Mutations in a minibinder against an Altererythrobacter aspartyl protease family protein

The target is an aspartyl protease family protein from Altererythrobacter, possibly a single domain of it.

Target sequence: MRSISGRREHRRILLPVSVFSSAHPTDLTHETFDGLLDTGATASWISSKVVNRLGFRSIGKKPVVVATEIRQRPAYVFRLGLMGDDQPPTALPIVFAETLGFEISQASGFDVLLGMDVLSETDFSMYRDGRWTLAFG

Starting binder sequence: SIEALVALLREQPGYDALQVAIATIAALRRRGEDAEARELYERMRDVFRDDPGILERLTFAYERIFAQ

Here is the predicted structure of the unmutated complex.
Amino acid sequence: MRSISGRREHRRILLPVSVFSSAHPTDLTHETFDGLLDTGATASWISSKVVNRLGFRSIGKKPVVVATEIRQRPAYVFRLGLMGDDQPPTALPIVFAETLGFEISQASGFDVLLGMDVLSETDFSMYRDGRWTLAFG
Amino acid sequence: SIEALVALLREQPGYDALQVAIATIAALRRRGEDAEARELYERMRDVFRDDPGILERLTFAYERIFAQ
């Protein structure tokens, strides 16, 4: 059992999120990016920076609702992980099930949109004073 | 490689290792690598042989992954 805790900043919850290499499922190479916790997202998404840095290849275009339109966008399959507070830097992140998501438009301040596909496997608490906690593993 | 992954997970055979194993088996299955997924499952059964609780969870997850 691991956890991450923090405080909301500008009404956002930001946390480090690990993204695993797509080379092979047994390859546990990963890099950590800034993630935005978003309970309103049904799936997690990754930025162009993540796609390029880790060499993801699209599985093809899939329909997605963007604002008020349905668009065909490149889709990706990837694994996300959460390291947790008080873990040695050599520890493996807790890895979540492979998920399908899309490339986000480069948004300032984060590179992973962490959605309910991951969050449904966690215990998340948010408090009026701005504290939040995420427990997983 | 499966050998490298198993060696890594054997060093600390707990719930964290179980989660990595399950996620990897599922990913292999999804990509059509069924033989590798089954091999990883069998190797991890050996890794967890002394922990019946973890073995039960591994078996349940494996059956769900392959039941489709």

All structures, and all judgments of whether a mutation helps, harms or leaves binding unchanged, come from computation rather than measurement.

Round 1 makes the mutation Leu28Phe in the binder's second helix, where the leucine rests against target Pro25. The modelled interface is about as good as before, so the starting sequence remains the working design. The ring reaches target His24 and Thr26 as well as Pro25, but binder Leu8 loses a contact and binder Arg31 a salt bridge, which may cancel the gain.

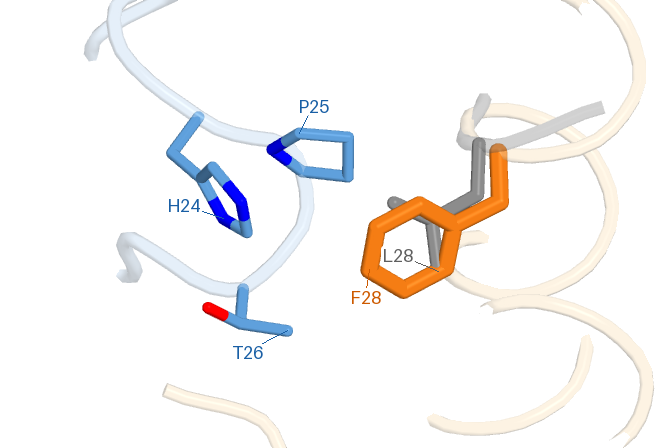
Leu28Phe beside target His24, Pro25 and Thr26, with the old side chain gray, the new one orange and target residues blue. Dashes in these pictures mark polar contacts in a single prediction; the text counts only contacts that most of the models share.

Round 2 tests Ala27Leu, whose alanine also touches target Pro25. The variant is expected to be a much stronger binder and becomes the working design. Leucine keeps Pro25 and adds target Arg79 and Glu98, probably filling space that a methyl group leaves empty. Elsewhere, binder Gln12 gains hydrogen bonds to the backbone of target Thr90 and Leu92, while a few packing contacts lapse.

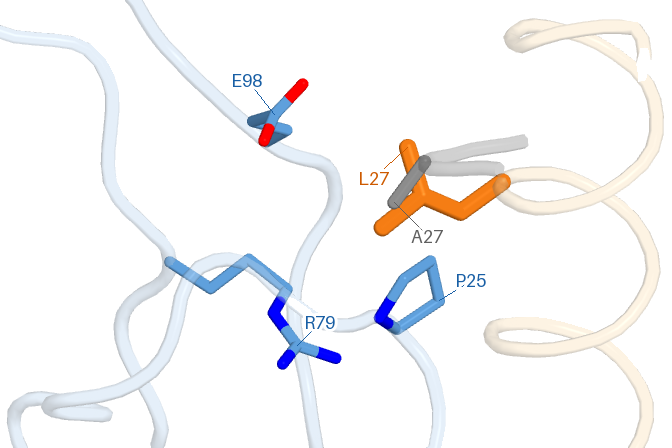
Ala27Leu with target Pro25, Arg79 and Glu98.

Round 3 introduces Ala23Glu at a position that only grazes target Val95. The modelled interface deteriorates sharply, and the mutation is dropped. No reliable binding arrangement emerges, so there are no contacts to explain the loss.

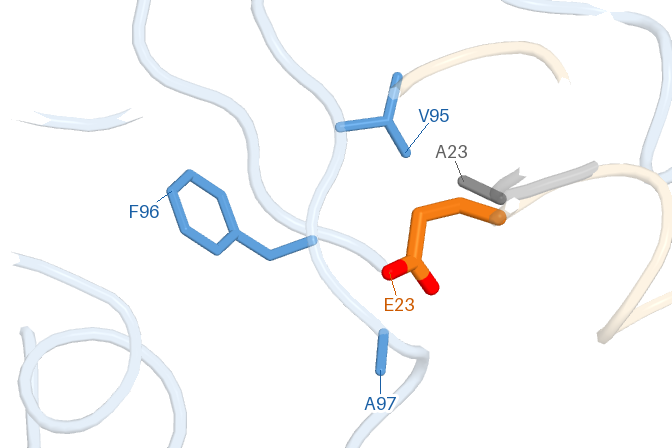
Ala23Glu with target Val95, Phe96 and Ala97.

Round 4 combines Ala23Glu/Thr24Ile. The alanine lies at the edge of target Val95, and the threonine sits against target Pro25 and Thr26. This pair is expected to be a stronger binder, and both mutations are kept. Glu23 lies along target Val95, Phe96 and Ala97 and hydrogen-bonds to the Ala97 backbone, while Ile24 adds target Leu28. Isoleucine is the only difference from round 3, so its extra nonpolar surface may help seat the glutamate here.

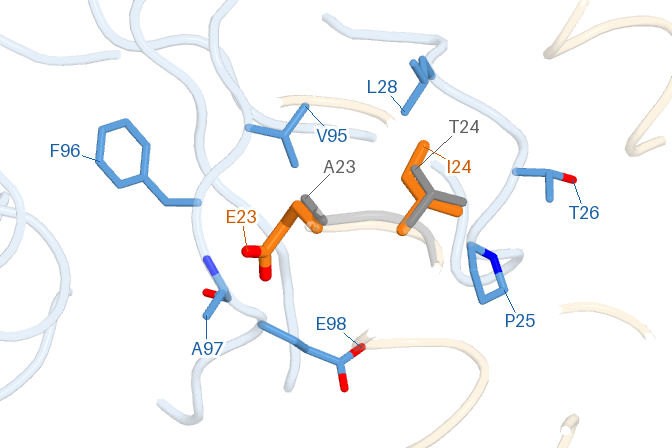
Ala23Glu/Thr24Ile with target Pro25, Thr26, Leu28 and Val95 to Glu98.

Round 5 makes Glu33Met in a binder loop that has no lasting contact with the target. Predicted binding is essentially unchanged, and the working design keeps its glutamate. Methionine finds no steady partner either, which probably explains the indifference.

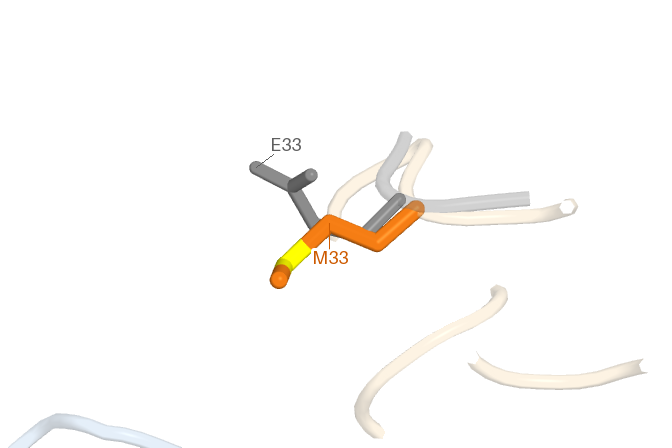
Glu33Met, with no target residue near enough to be drawn.

Round 6 tests Gln12Leu/Asp16Leu/Glu23Lys/Arg31Gln. Gln12 bonds to the backbone of target Thr90 and Leu92, and Glu23 to that of target Ala97. Asp16 forms a salt bridge with target Arg2, and Arg31 forms one with target Glu98 while also touching Pro25 and the Ala23 backbone of the target. The variant is expected to be a far weaker binder and is set aside. It cannot be placed on the target with confidence, perhaps because so many polar contacts change together.

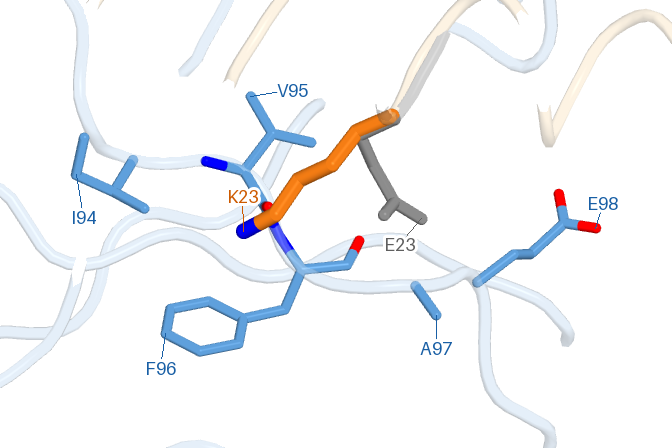
Glu23Lys, laid onto the earlier design's pose, with target Ile94 to Glu98.

In round 7, Ile2Val/Leu9Glu/Asp16Gly/Arg31Met replaces two residues that brush target Thr26 and Leu92, respectively, and the two that pair with target Arg2 and Glu98. The modelled interface deteriorates greatly, leaving the working design as it is. The complex has no dependable geometry. Lost salt bridges, a charge near Leu92 and a helix-weakening glycine are all possible causes.

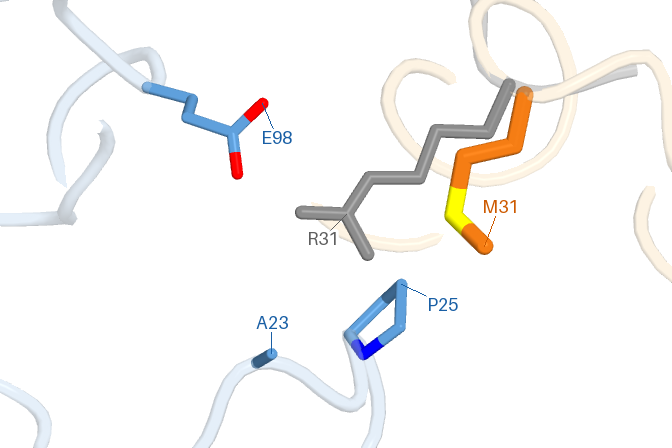
Arg31Met, laid onto the earlier design's pose, with target Ala23, Pro25 and Glu98.

Round 8 changes only the binder leucine lying against target Pro25, with Leu28Met. A much weaker binder is predicted, and leucine stays. No convincing complex forms. Since phenylalanine was tolerated in the starting design, methionine's flexibility is a likelier problem than its size, though no contacts confirm this.

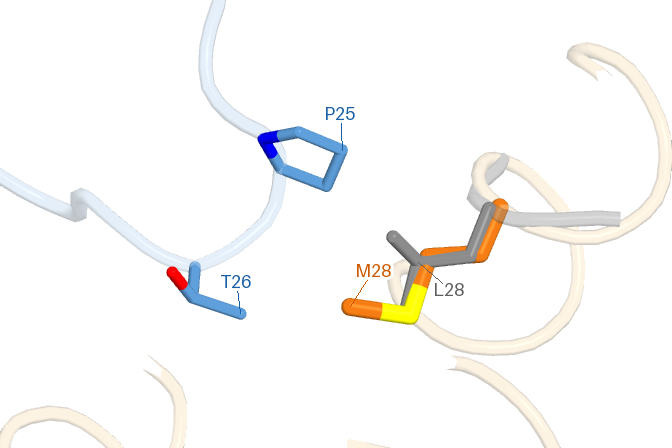
Leu28Met with target Pro25 and Thr26.

Round 9 applies Leu9Ala/Gln19Arg/Glu23Leu/Ile24Val. Leu9 is marginally in contact with target Leu92, Gln19 meets target Gly137, Glu23 covers target Val95 to Ala97, and Ile24 touches target Pro25, Thr26 and Leu28. The modelled interface deteriorates heavily, and none of the mutations is retained. The binder's placement is uncertain. Leucine cannot reproduce the glutamate's hydrogen bond and two other side chains shrink, but these effects cannot be separated.

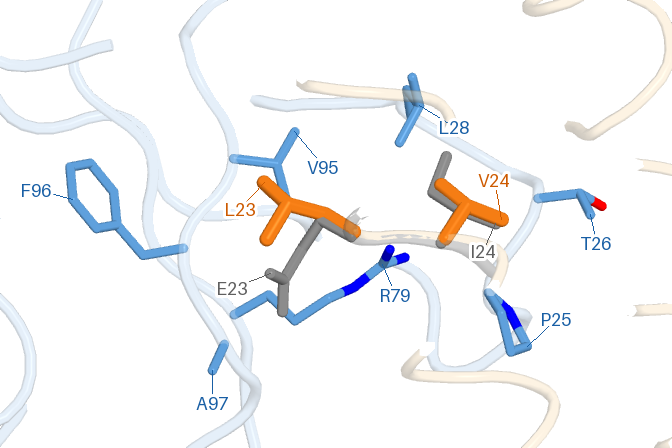
Glu23Leu/Ile24Val, laid onto the earlier design's pose, with target Pro25, Thr26, Leu28, Arg79 and Val95 to Ala97.

Round 10 examines Ile2Gln/Leu8Met/Leu9Ile/Gln19Tyr. On the target, Ile2 skims Thr26, Leu8 and more lightly Leu9 touch Leu92, and Gln19 touches Gly137. This variant is expected to be a much weaker binder and is discarded. Each new residue keeps its predecessor's partner, but binder Gln12 loses its backbone hydrogen bonds and its packing against target Leu92. That suggests a shift at this end of the interface, although it may not explain so large a decline.

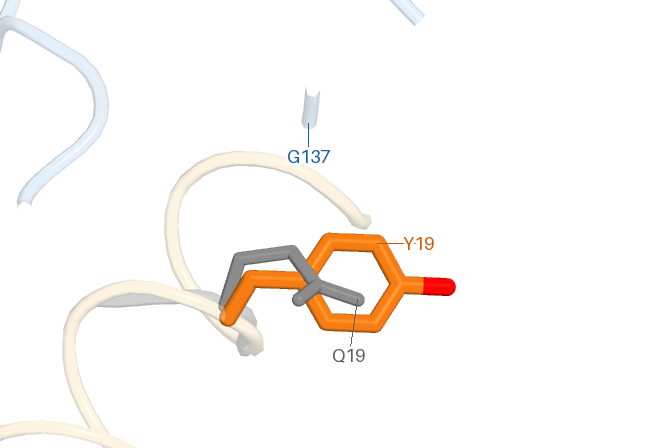
Gln19Tyr with target Gly137.

Round 11 makes Arg31Val alone, replacing the side chain that touches target Pro25, bonds to the target's Ala23 backbone and pairs with its Glu98. The modelled interface deteriorates markedly, so arginine is retained. The variant has no trustworthy bound position. Valine is short, uncharged and poorly suited to helices, and probably cannot bridge these two target loops.

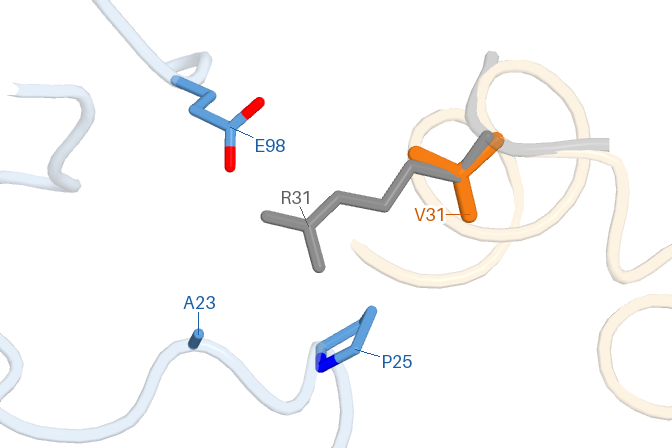
Arg31Val with target Ala23, Pro25 and Glu98.

Round 12 tests Leu8Arg/Gln19Asn/Ile24Thr/Glu33Met. Leu8 contacts target Leu92, Gln19 target Gly137, and Ile24 target Pro25, Thr26 and Leu28, while Glu33 has no steady partner. The modelled interface improves, and all four mutations enter the working design. Arg8 still lies against Leu92, Thr24 keeps only Thr26, and Met33 now reaches target His24. Asn19 packs against target Ile94 and hydrogen-bonds to the target's Val95 backbone, and binder Arg30 gains a salt bridge to target Glu98. These gains plausibly outweigh the backbone hydrogen bonds lost by binder Glu23 and Arg31, but no single mutation can be credited. Glu23 evidently no longer needs isoleucine beside it.

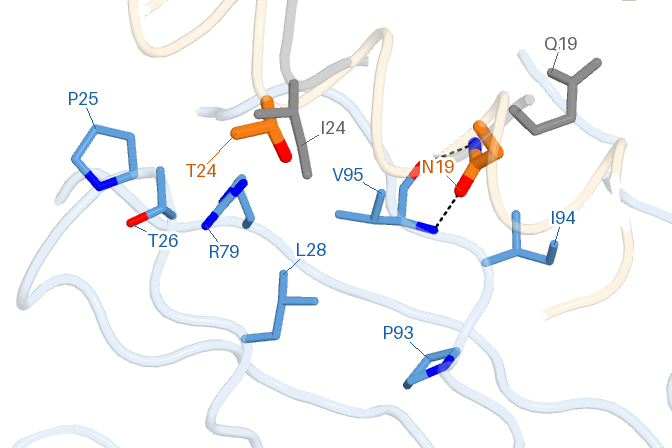
Gln19Asn/Ile24Thr with target Pro25, Thr26, Leu28, Arg79 and Pro93 to Val95.

Round 13 pairs Glu23Phe/Arg31Met, altering the packing along target Val95 to Ala97 and a salt bridge to target Glu98. The result is expected to be a far weaker binder and is not adopted. Phe23 keeps the packing and adds target Arg79, but Met31 only grazes target Pro25, and binder Leu27 loses Glu98. The aromatic contact apparently does not offset the weakened hold on Glu98, though either mutation could be responsible.

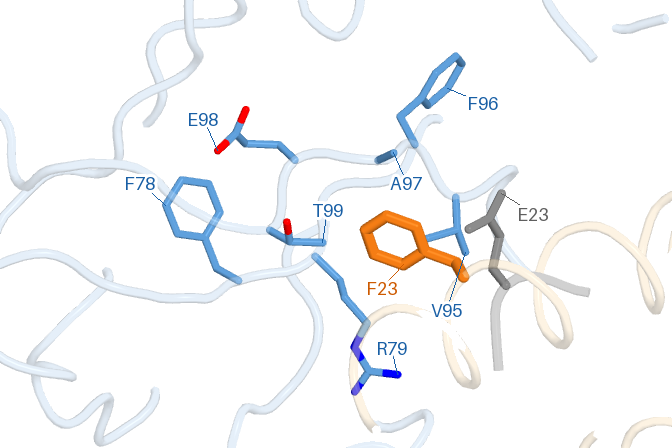
Glu23Phe with target Phe78, Arg79 and Val95 to Thr99.

Round 14 introduces Asp16Ala/Ala26Lys/Arg30Lys/Phe60Arg. Asp16 and Arg30 form salt bridges with target Arg2 and Glu98, respectively, whereas Ala26 and Phe60 have no consistent target contact. A stronger binder is predicted, and the variant becomes the working design. Ala16 lightly touches target Arg2, Leu92 and Ile94, Lys26 just reaches target Ala97, Lys30 preserves the salt bridge, and Arg60 finds no steady partner. Binder Leu9 and Thr24 gain packing and Arg31 recovers its backbone hydrogen bond, while Met33 loses target His24. The helices may settle more favorably, but the individual contributions are unresolved.

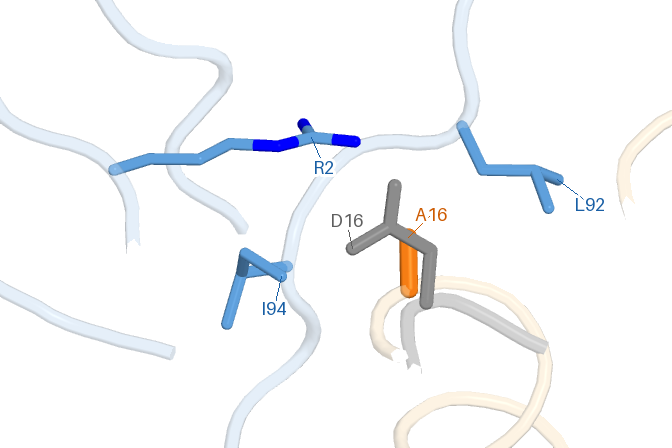
Asp16Ala with target Arg2, Leu92 and Ile94.

Round 15 tries Leu9Glu/Glu23Trp, at residues touching target Leu92 and Val95, respectively. The modelled interface deteriorates severely, and both mutations are rejected. No clear binding mode remains. A carboxylate may suit Leu92 poorly, or tryptophan may crowd the loop around Val95.

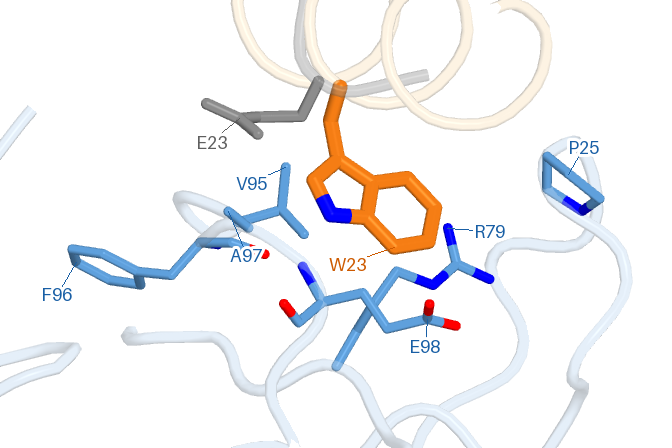
Glu23Trp, laid onto the earlier design's pose, with target Pro25, Arg79 and Val95 to Glu98.

Round 16 makes Gln12Leu, replacing the residue that hydrogen-bonds to the backbone of target Thr90 and Leu92. Predicted binding holds about level, and glutamine stays. Leucine packs against Leu92 and binder Tyr15 gains a hydrogen bond to target Arg2, which may compensate for the lost bonds and for contacts dropped by binder Ser1 and Leu9.

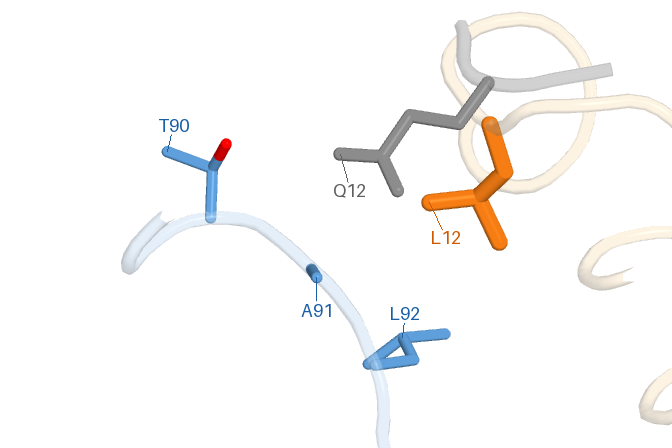
Gln12Leu with target Thr90, Ala91 and Leu92.

The best design overall is that of round 14. It has a confidently modelled interface, is expected to be a much stronger binder than the start, and carries Leu8Arg/Asp16Ala/Gln19Asn/Ala23Glu/Ala26Lys/Ala27Leu/Arg30Lys/Glu33Met/Phe60Arg.

Final binder sequence: SIEALVARLREQPGYAALNVAIETIKLLRKRGMDAEARELYERMRDVFRDDPGILERLTRAYERIFAQ

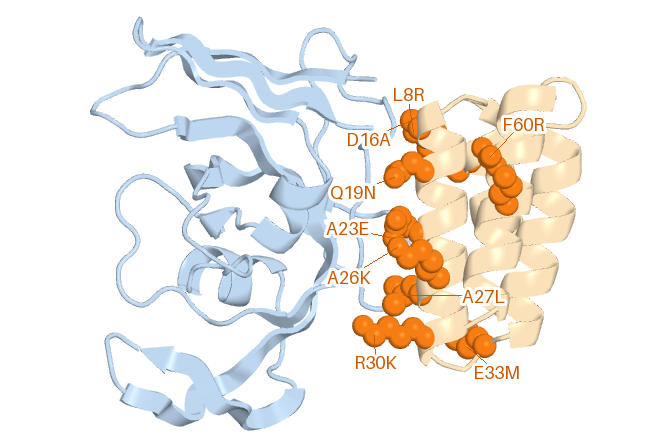
The final complex, with the target pale blue, the binder pale orange and side chains that differ from the start as orange spheres.

The predictions favor a binder whose second helix spans the target's Pro25 and Val95 loops. Leucine at binder position 27, reaching target Pro25, Arg79 and Glu98, gives the clearest single gain. Nonpolar binder residues Leu5, Leu9, Val20 and Leu28 cover target Pro25, Thr26, Leu28, Leu92 and Val95, and binder position 24 accepts threonine or isoleucine, depending on the rest of the sequence. Target Glu98 is best met by arginine at binder position 31, with lysine or arginine at 30. Binder Arg8, Gln12 and Asn19 hydrogen-bond to exposed target backbone, although leucine serves about equally at 12, and the salt bridge to target Arg2 is dispensable. Glutamate at binder position 23 is favored only in suitable surroundings. The predictions argue against methionine at binder position 28 and valine at 31. Other replacements of Arg31, glutamate at 9, and lysine, leucine or aromatic residues at 23 also fare poorly, but were tested only in combination.